The target is a DUF2007 domain-containing protein from Bacteroides pyogenes.

Target sequence: MKEEKYDKAVEVFRGSAWEAEVIKGLLQSHGIPCVIQDGRLGAIAPYIDPDISLLVTEEQYEAAKNLIESNKKKAND

Starting minibinder sequence: PSVRERFVRDFRRIIRRVRSRRERRRLRRLLRLVKREVLPKLVNPKIAEGLISGLRAYVAEGGKSSDSEVLLLFKMIVNN

The two are predicted to dock like this:
């Protein structure tokens, strides 16, 4: 079954809030829409641990993933 | 003000709100490294906003990642 009409948000990064904010800036600078999903939505108290997801549409997933991984390799070298 | 000038100003504002004197000193050292290795390439305002938002969250989380990890990610972002 094809679900092309139902764009689904997919996770391109999971980690701390600070990392997600920085990577969001990277994706947005390349015109890739993304949103931060805070795992605290299901919790009563604030939660700062790495439960933060950065989500993009399925259409943007490959471009976003490649951008993040390419930049990680360059920075680590 | 330029993107770089605003970034440094915002970075300093975040540091001033940190209660721990030891952590403020560490963040000032980080700012010096960022000014040397990141700032020369920082031209895109969306990237600068992301870095400041990231720094704000980093401080709110207690600054658990090392200076090297923070600097590495910041350099990753501006090298593109």
């Amino acid at each position: 079954m094809k679900e092309e009409k139902y764009d689904k948000a997919v996770e391109v990064f999971r980690g701390s809030a600070w990392e997600a904010e920085v990577i969001k800036g990277l994706l947005q600078s390349h015109g890739i829409p993304c949103v931060i999903q805070d795992g605290r939505l299901g919790a009563i108290a604030p939660y700062i641990d790495p439960d933060i997801s950065l989500l993009v549409t399925e259409e943007q997933y490959e471009a976003a993933k490649n951008l993040i991984e390419s930049n990680k390799k360059k920075a680590n070298d | 003000p330029s993107v770089r000038e605003r970034f440094v100003r915002d970075f300093r504002r975040i540091i001033r709100r940190v209660r721990s004197r030891r952590e403020r000193r560490r963040l000032r050292r980080l700012l010096r490294l960022v000014k040397r290795e990141v700032l020369p390439k920082l031209v895109n305002p969306k990237i600068a906003e992301g870095l400041i938002s990231g720094l704000r969250a980093y401080v709110a989380e207690g600054g658990k990642s090392s200076d090297s990890e923070v600097l590495l990610l910041f350099k990753m972002i501006v090298n593109n």

All structures and changes in binding described here were computed, and none was checked by experiment.

## Step 1: Position 61

The first mutation was E to R at position 61, in the binder's helix 3. E61 lay against target A17 and hydrogen bonded to the backbone of target A17 and W18. Basically, the mutation pushed predicted binding sharply downward.

The variant had no reliable placement on the target. Glutamate can accept hydrogen bonds from backbone NH groups and arginine's side chain cannot, which probably cost the binder an anchor. The starting design remained the parent, the best design so far.

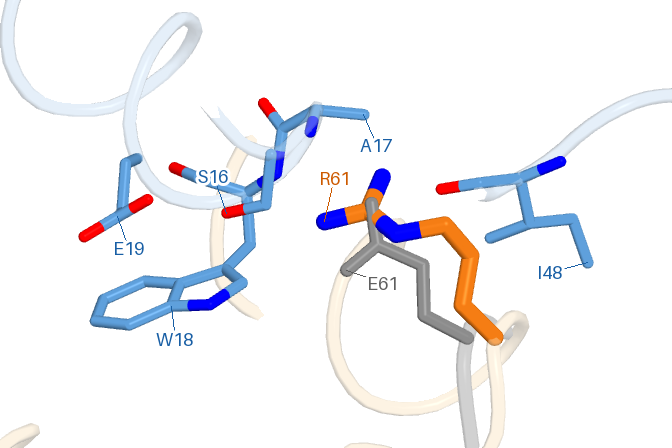
E to R at position 61, overlaid on the parent's pose, with the old side chain gray, the new one orange and target residues including A17 and W18 blue. In every panel, a dashed line is a polar contact in that particular model; the text counts only contacts that most of the models share.

## Step 2: Position 44

N to Q at position 44 lengthened a loop residue that only grazed target S29. Predicted binding remained comparable, and the parent was kept. Q44 grazed the same serine, so the longer amide apparently added little.

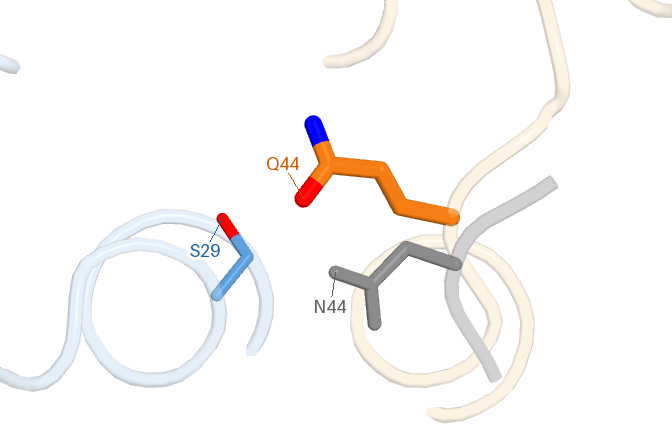
N to Q at position 44, with target S29.

## Step 3: Position 73

L to T at position 73 changed a helix 4 residue that rested against target W18, E19 and V22. This variant was predicted to be a far stronger binder, and it became the parent.

Of those partners, T73 kept only W18. Elsewhere, binder N44 settled against target S29, and binder E61 lost its packing against target A17. The contacts alone don't explain so large a gain, though a smaller, more polar side chain may fit better near the target's acidic E19.

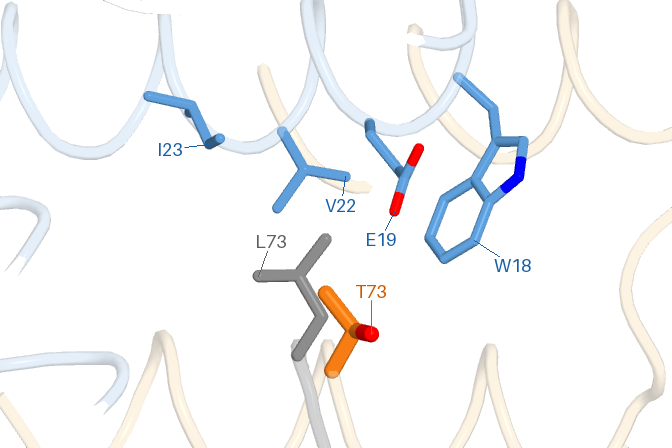
L to T at position 73, with target W18, E19, V22 and I23.

## Step 4: Positions 44 and 70

N to Q at position 44 was paired with V to W at position 70, in helix 4. N44 had touched target S29, and V70 target W18. The variant was predicted to bind far less strongly than the parent and was dropped.

No convincing complex emerged. Since Q44 had been harmless in the earlier parent, the likelier culprit was the bulky tryptophan crowding target W18.

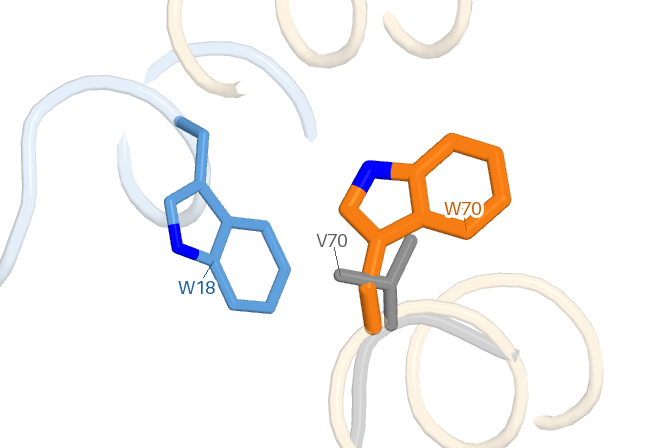
V to W at position 70, with target W18.

## Step 5: Positions 76 and 80

Next came M to R at position 76, in helix 4, and N to Q at position 80, the binder's terminal residue. M76 touched target N71, K72 and A75, with a backbone hydrogen bond to N71, while N80 lay against target L26. Together, the mutations pushed predicted binding upward, and both were carried forward.

R76 kept the backbone bond and added a side-chain hydrogen bond to target N71, but lost contact with K72. Q80 reached both L26 and N71 on the target. Closer engagement of N71 may have helped, although neither mutation was tested alone.

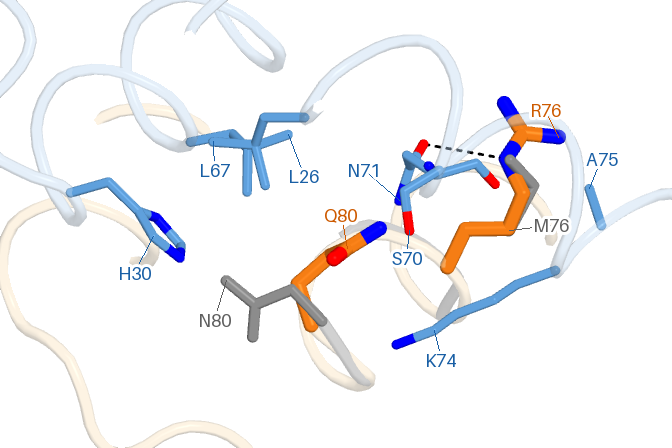
M to R at position 76 and N to Q at position 80, with target residues including L26, N71 and A75.

## Step 6: Positions 64 and 80

K to G at position 64 came with Q to R at position 80. In this parent, loop residue K64 had no consistent target partner, while Q80 touched target L26 and N71. Predicted binding deteriorated badly, so the parent stood.

The variant could not be placed with confidence. Glycine may have loosened the loop, or arginine may have been repelled by the target's nearby lysines.

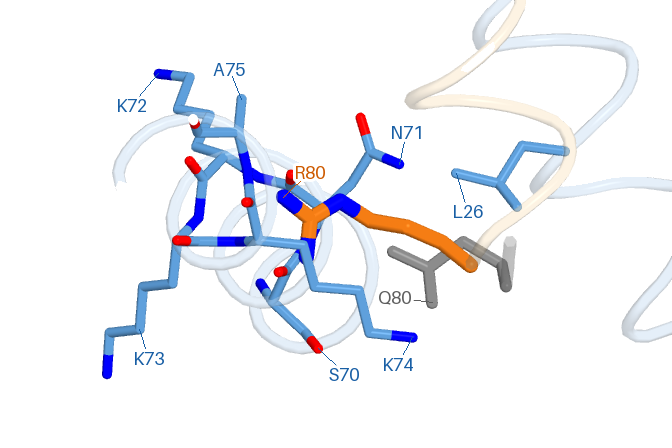
Q to R at position 80, overlaid on the parent's pose, with target residues including L26, N71 and K74.

## Step 7: Position 50

G to W at position 50 replaced a helix 3 glycine that skimmed target E21, V22 and G25. The variant was modelled as a much weaker binder and was set aside.

It had no dependable bound arrangement. Glycines facing each other let helices approach closely, so there was probably no room for tryptophan opposite target G25.

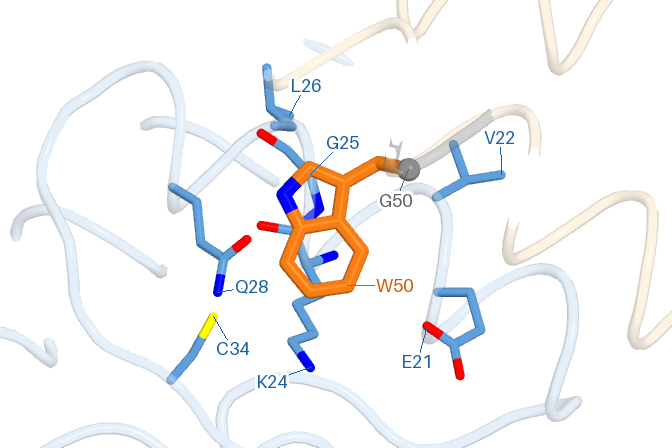
G to W at position 50, overlaid on the parent's pose, with target residues including E21, V22 and G25.

## Step 8: Positions 51, 76 and 80

This step combined L to I at position 51, R to M at position 76 and Q to N at position 80. L51, in helix 3, rested on target V22. R76 hydrogen bonded to target N71 and touched A75, while Q80 met target L26 and N71. The variant was expected to bind much less strongly than the parent and was not kept.

I51 only brushed target V22. M76 contacted target I23, N71 and K72, and N80 touched target H30 and made a backbone hydrogen bond to N71. Binder T73 and N79 gained contacts with target V22 and K74, respectively. Undoing step 5 probably contributed to the loss, and isoleucine's different branching may have fitted V22 less well.

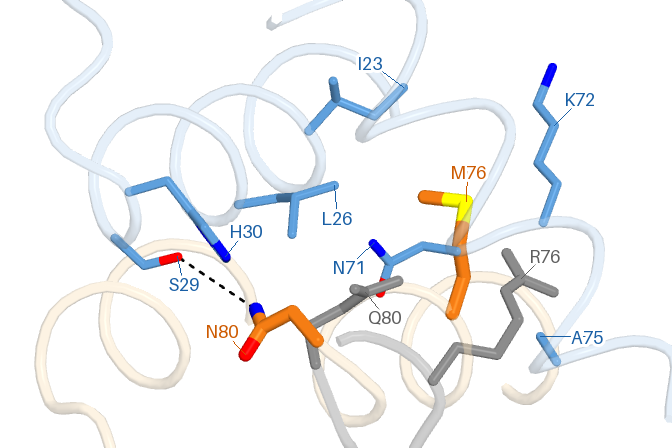
R to M at position 76 and Q to N at position 80, with target residues including I23, H30, N71 and K72.

## Step 9: Positions 46, 54 and 80

The mutations were K to T at position 46, G to R at position 54 and Q to H at position 80. In helix 3, K46 lay against target Q28 and S29, and G54 skimmed target W18, E21 and V22. Q80 touched target L26 and N71. The trio pushed computed binding steeply downward and was discarded.

No trustworthy complex was found. Arginine may have been too large for the space at 54, but the other mutations could share the blame.

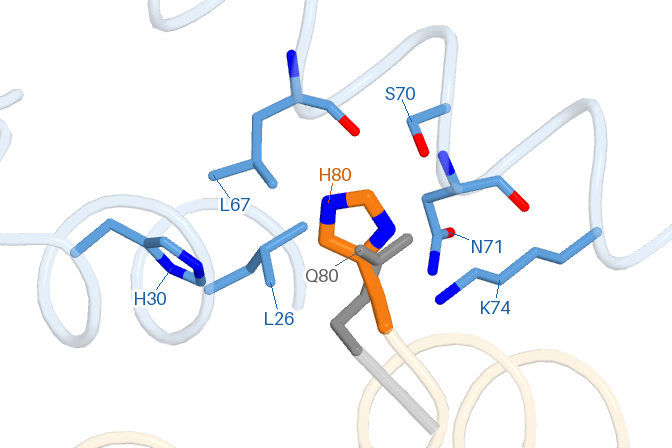
Q to H at position 80, overlaid on the parent's pose, with target residues including L26, H30 and N71.

## Step 10: Positions 50 and 77

G to A at position 50 was joined by I to W at position 77, in helix 4. G50 lightly touched target E21, V22 and G25, and I77 sat against target V22 and L26. Predicted binding deteriorated greatly, leaving the parent unchanged.

A50 pressed on target G25, and W77 spread across target V22, I23, L26, I68 and N71. However, binder K46, I47 and L51 lost their contacts with target Q28, S29 and V22, respectively. Added bulk at one or both sites seems to have levered helix 3 away.

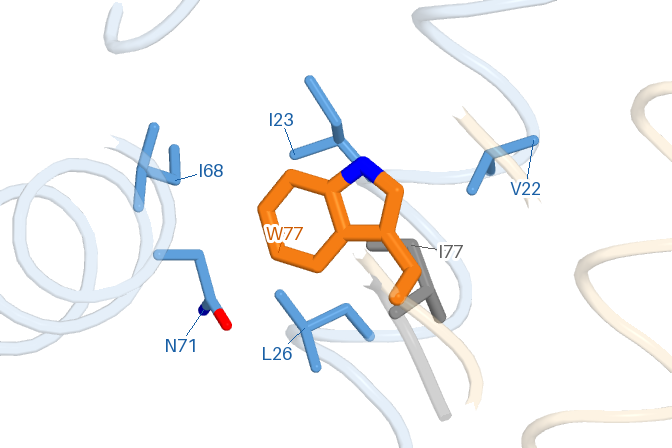
I to W at position 77, with target V22, I23, L26, I68 and N71.

## Step 11: Positions 53, 76 and 77

This step combined S to A at position 53, R to M at position 76 and I to A at position 77. S53, in helix 3, touched target E21. R76 hydrogen bonded to target N71 and touched A75, while I77 met target V22 and L26. The variant was predicted to be a stronger binder and became the parent.

A53 still touched target E21. M76 kept the backbone bond and lay against target N71 and K72, while A77 only grazed target V22, L26 and N71. Binder T73 gained target V22, binder N79 traded a backbone hydrogen bond with target K74 for packing, and binder Q80 lost its hold on target L26 and N71. Alanine favors helices, and less bulk may have eased the fit, but no single mutation can take the credit.

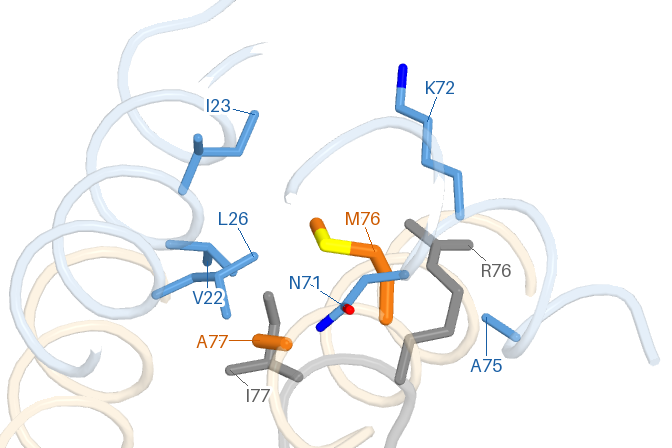
R to M at position 76 and I to A at position 77, with target residues including V22, L26, N71 and K72.

## Step 12: Position 54

G to V at position 54 changed only the glycine that skimmed target W18, E21 and V22. The variant was computed to bind far less strongly than the parent and was dropped.

It found no reliable seat on the target. The glycine's faint contacts probably marked a gap too tight for a branched side chain.

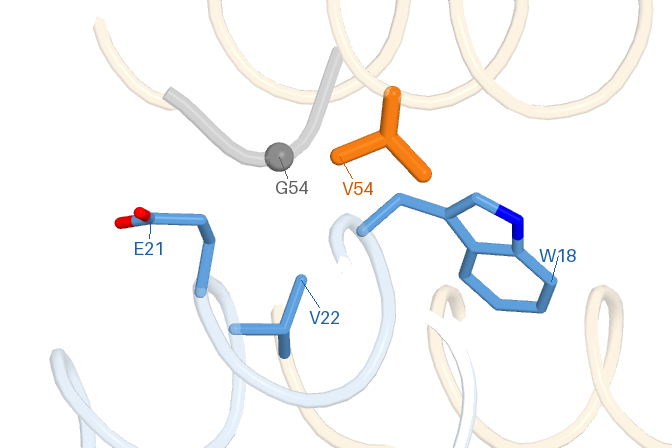
G to V at position 54, with target W18, E21 and V22.

## Step 13: Positions 44 and 54

N to L at position 44 accompanied G to I at position 54. N44 had rested on target S29, and G54 faced target W18, E21 and V22. Basically, the pair pushed predicted binding far downward, and neither was kept.

The bound arrangement was uncertain. Given the valine result, crowding by isoleucine could explain the loss whatever L44 did.

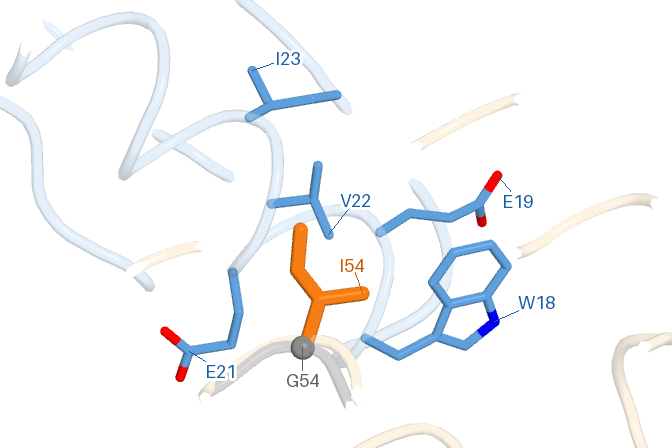
G to I at position 54, overlaid on the parent's pose, with target residues including W18, E21 and V22.

## Step 14: Positions 54, 70 and 76

The mutations were G to L at position 54, V to L at position 70 and M to R at position 76. G54 grazed target W18, E21 and V22, V70 touched target W18, and M76 met target N71 and K72. Modelled binding deteriorated severely, and the parent stayed.

With no credible complex to inspect, crowding at 54 was again the main suspect, and the effect of L70 remained unknown.

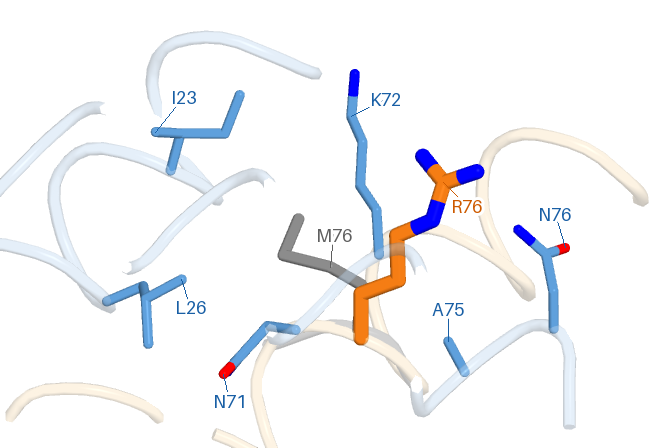
M to R at position 76, overlaid on the parent's pose, with target residues including N71, K72 and A75.

## Step 15: Position 47

I to V at position 47 trimmed a helix 3 residue that leaned on target S29. The variant was predicted to be about as effective a binder as the parent, which was retained. V47 only brushed target G25, L26 and S29, suggesting that firm contact here mattered little.

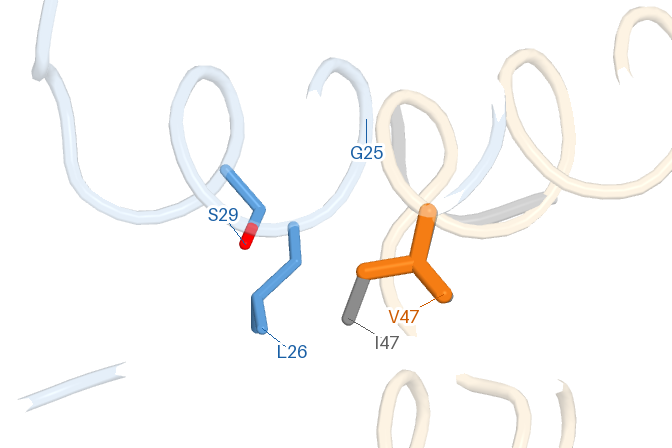
I to V at position 47, with target G25, L26 and S29.

## Step 16: Positions 54 and 76

G to L at position 54 and M to R at position 76 returned, with binder V70 left alone. G54 had skimmed target W18, E21 and V22, and M76 had touched target N71 and K72. The variant was predicted to bind much less strongly than the parent and was discarded.

Again there was no convincing placement, so the loss did not require L70. Because R76 had been accommodated in an earlier parent, leucine at 54 was the likelier cause.

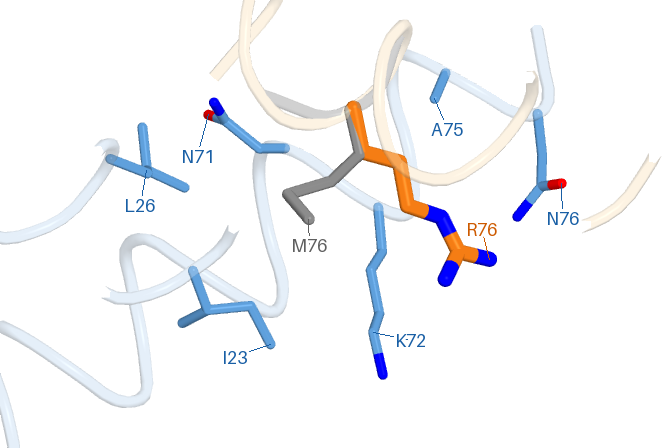
M to R at position 76, overlaid on the parent's pose, with target residues including I23, N71 and K72.

## Step 17: Positions 44, 57 and 75

This step made N to Q at position 44, A to N at position 57 and K to M at position 75. N44 touched target S29, A57 in helix 3 sat against target A17 and W18, and K75 in helix 4 grazed target A75. The combination pushed predicted binding downward and was not kept.

Q44 only brushed target S29, N57 and M75 kept their predecessors' partners, and binder L72 lost contact with target A75. Polar asparagine may have suited its nonpolar neighbors less than alanine did, but the cause was not isolated.

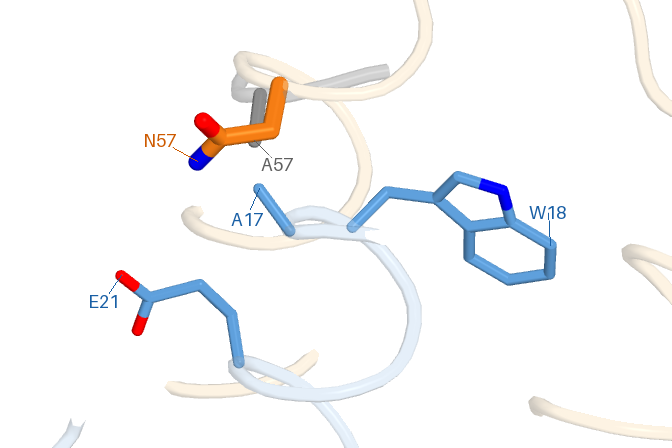
A to N at position 57, with target A17, W18 and E21.

## Step 18: Positions 47 and 79

I to M at position 47 was paired with N to A at position 79, in the binder's tail. I47 touched target S29, while N79 lay against target K74 and made a backbone hydrogen bond to target N71. Predicted binding remained comparable, so the parent stood.

M47 shifted onto target V22, G25 and L26. A79 touched target N71 and K74 and kept the backbone bond, which may explain why the asparagine side chain seemed dispensable.

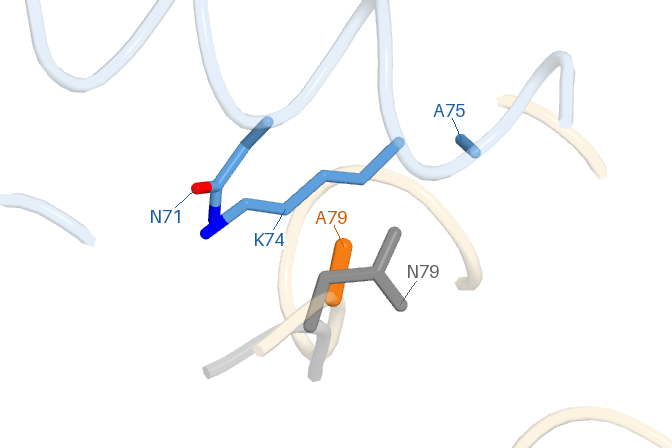
N to A at position 79, with target N71, K74 and A75.

## Step 19: Position 58

Y to F at position 58 removed the hydroxyl from a helix 3 ring resting on target W18. The variant was modelled as a roughly equal binder and did not replace the parent. F58 kept the contact, so the hydroxyl probably contributed little.

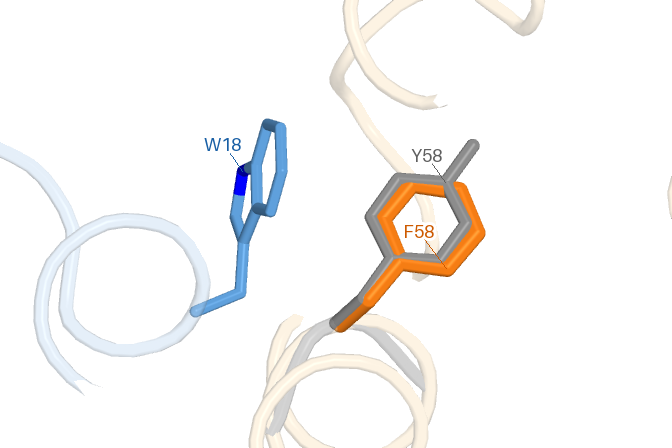
Y to F at position 58, with target W18.

## What the predictions favor

The best design came from step 11 and was predicted to bind far more strongly than the start, with a confidently modelled interface. It carried S to A at position 53, L to T at position 73, I to A at position 77 and N to Q at position 80.

Final sequence: PSVRERFVRDFRRIIRRVRSRRERRRLRRLLRLVKREVLPKLVNPKIAEGLIAGLRAYVAEGGKSSDSEVLLTFKMAVNQ

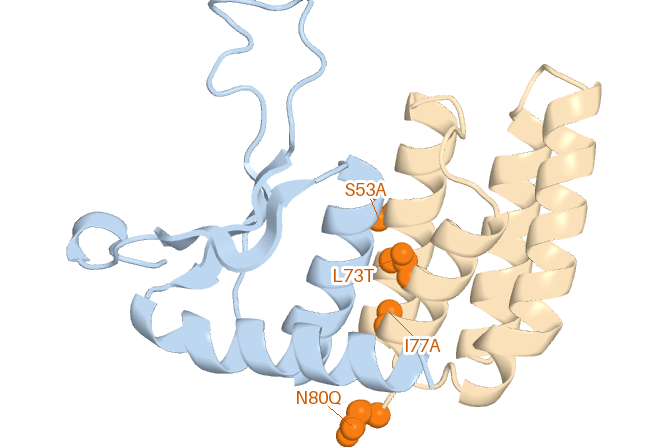
The final complex, with the target pale blue, the binder pale orange and side chains that differ from the start as orange spheres.

The predictions favor a binder that fits closely around target W18 and V22. Binder A57, Y58, S65 and V70 surrounded W18, binder L51 and F74 covered V22, and binder T73 touched both. Threonine in place of leucine at 73 was the only gain traced to a single mutation. Position 61 favors glutamate, which can accept hydrogen bonds from the target backbone, while either tyrosine or phenylalanine suits 58.

Toward the edges, binder N44, K46 and I47 met target S29, and binder M76 and N79 made backbone hydrogen bonds to target N71. There was more freedom here, with valine or methionine tolerated at 47 and alanine at 79. Alanines at 53 and 77 were favored as a set with methionine at 76.

Above all, the predictions favor keeping glycine at binder positions 50 and 54, since every variant that replaced either fared far worse. They also argue against arginine at 61 and, less certainly because other mutations came along, against tryptophan at 70 or 77.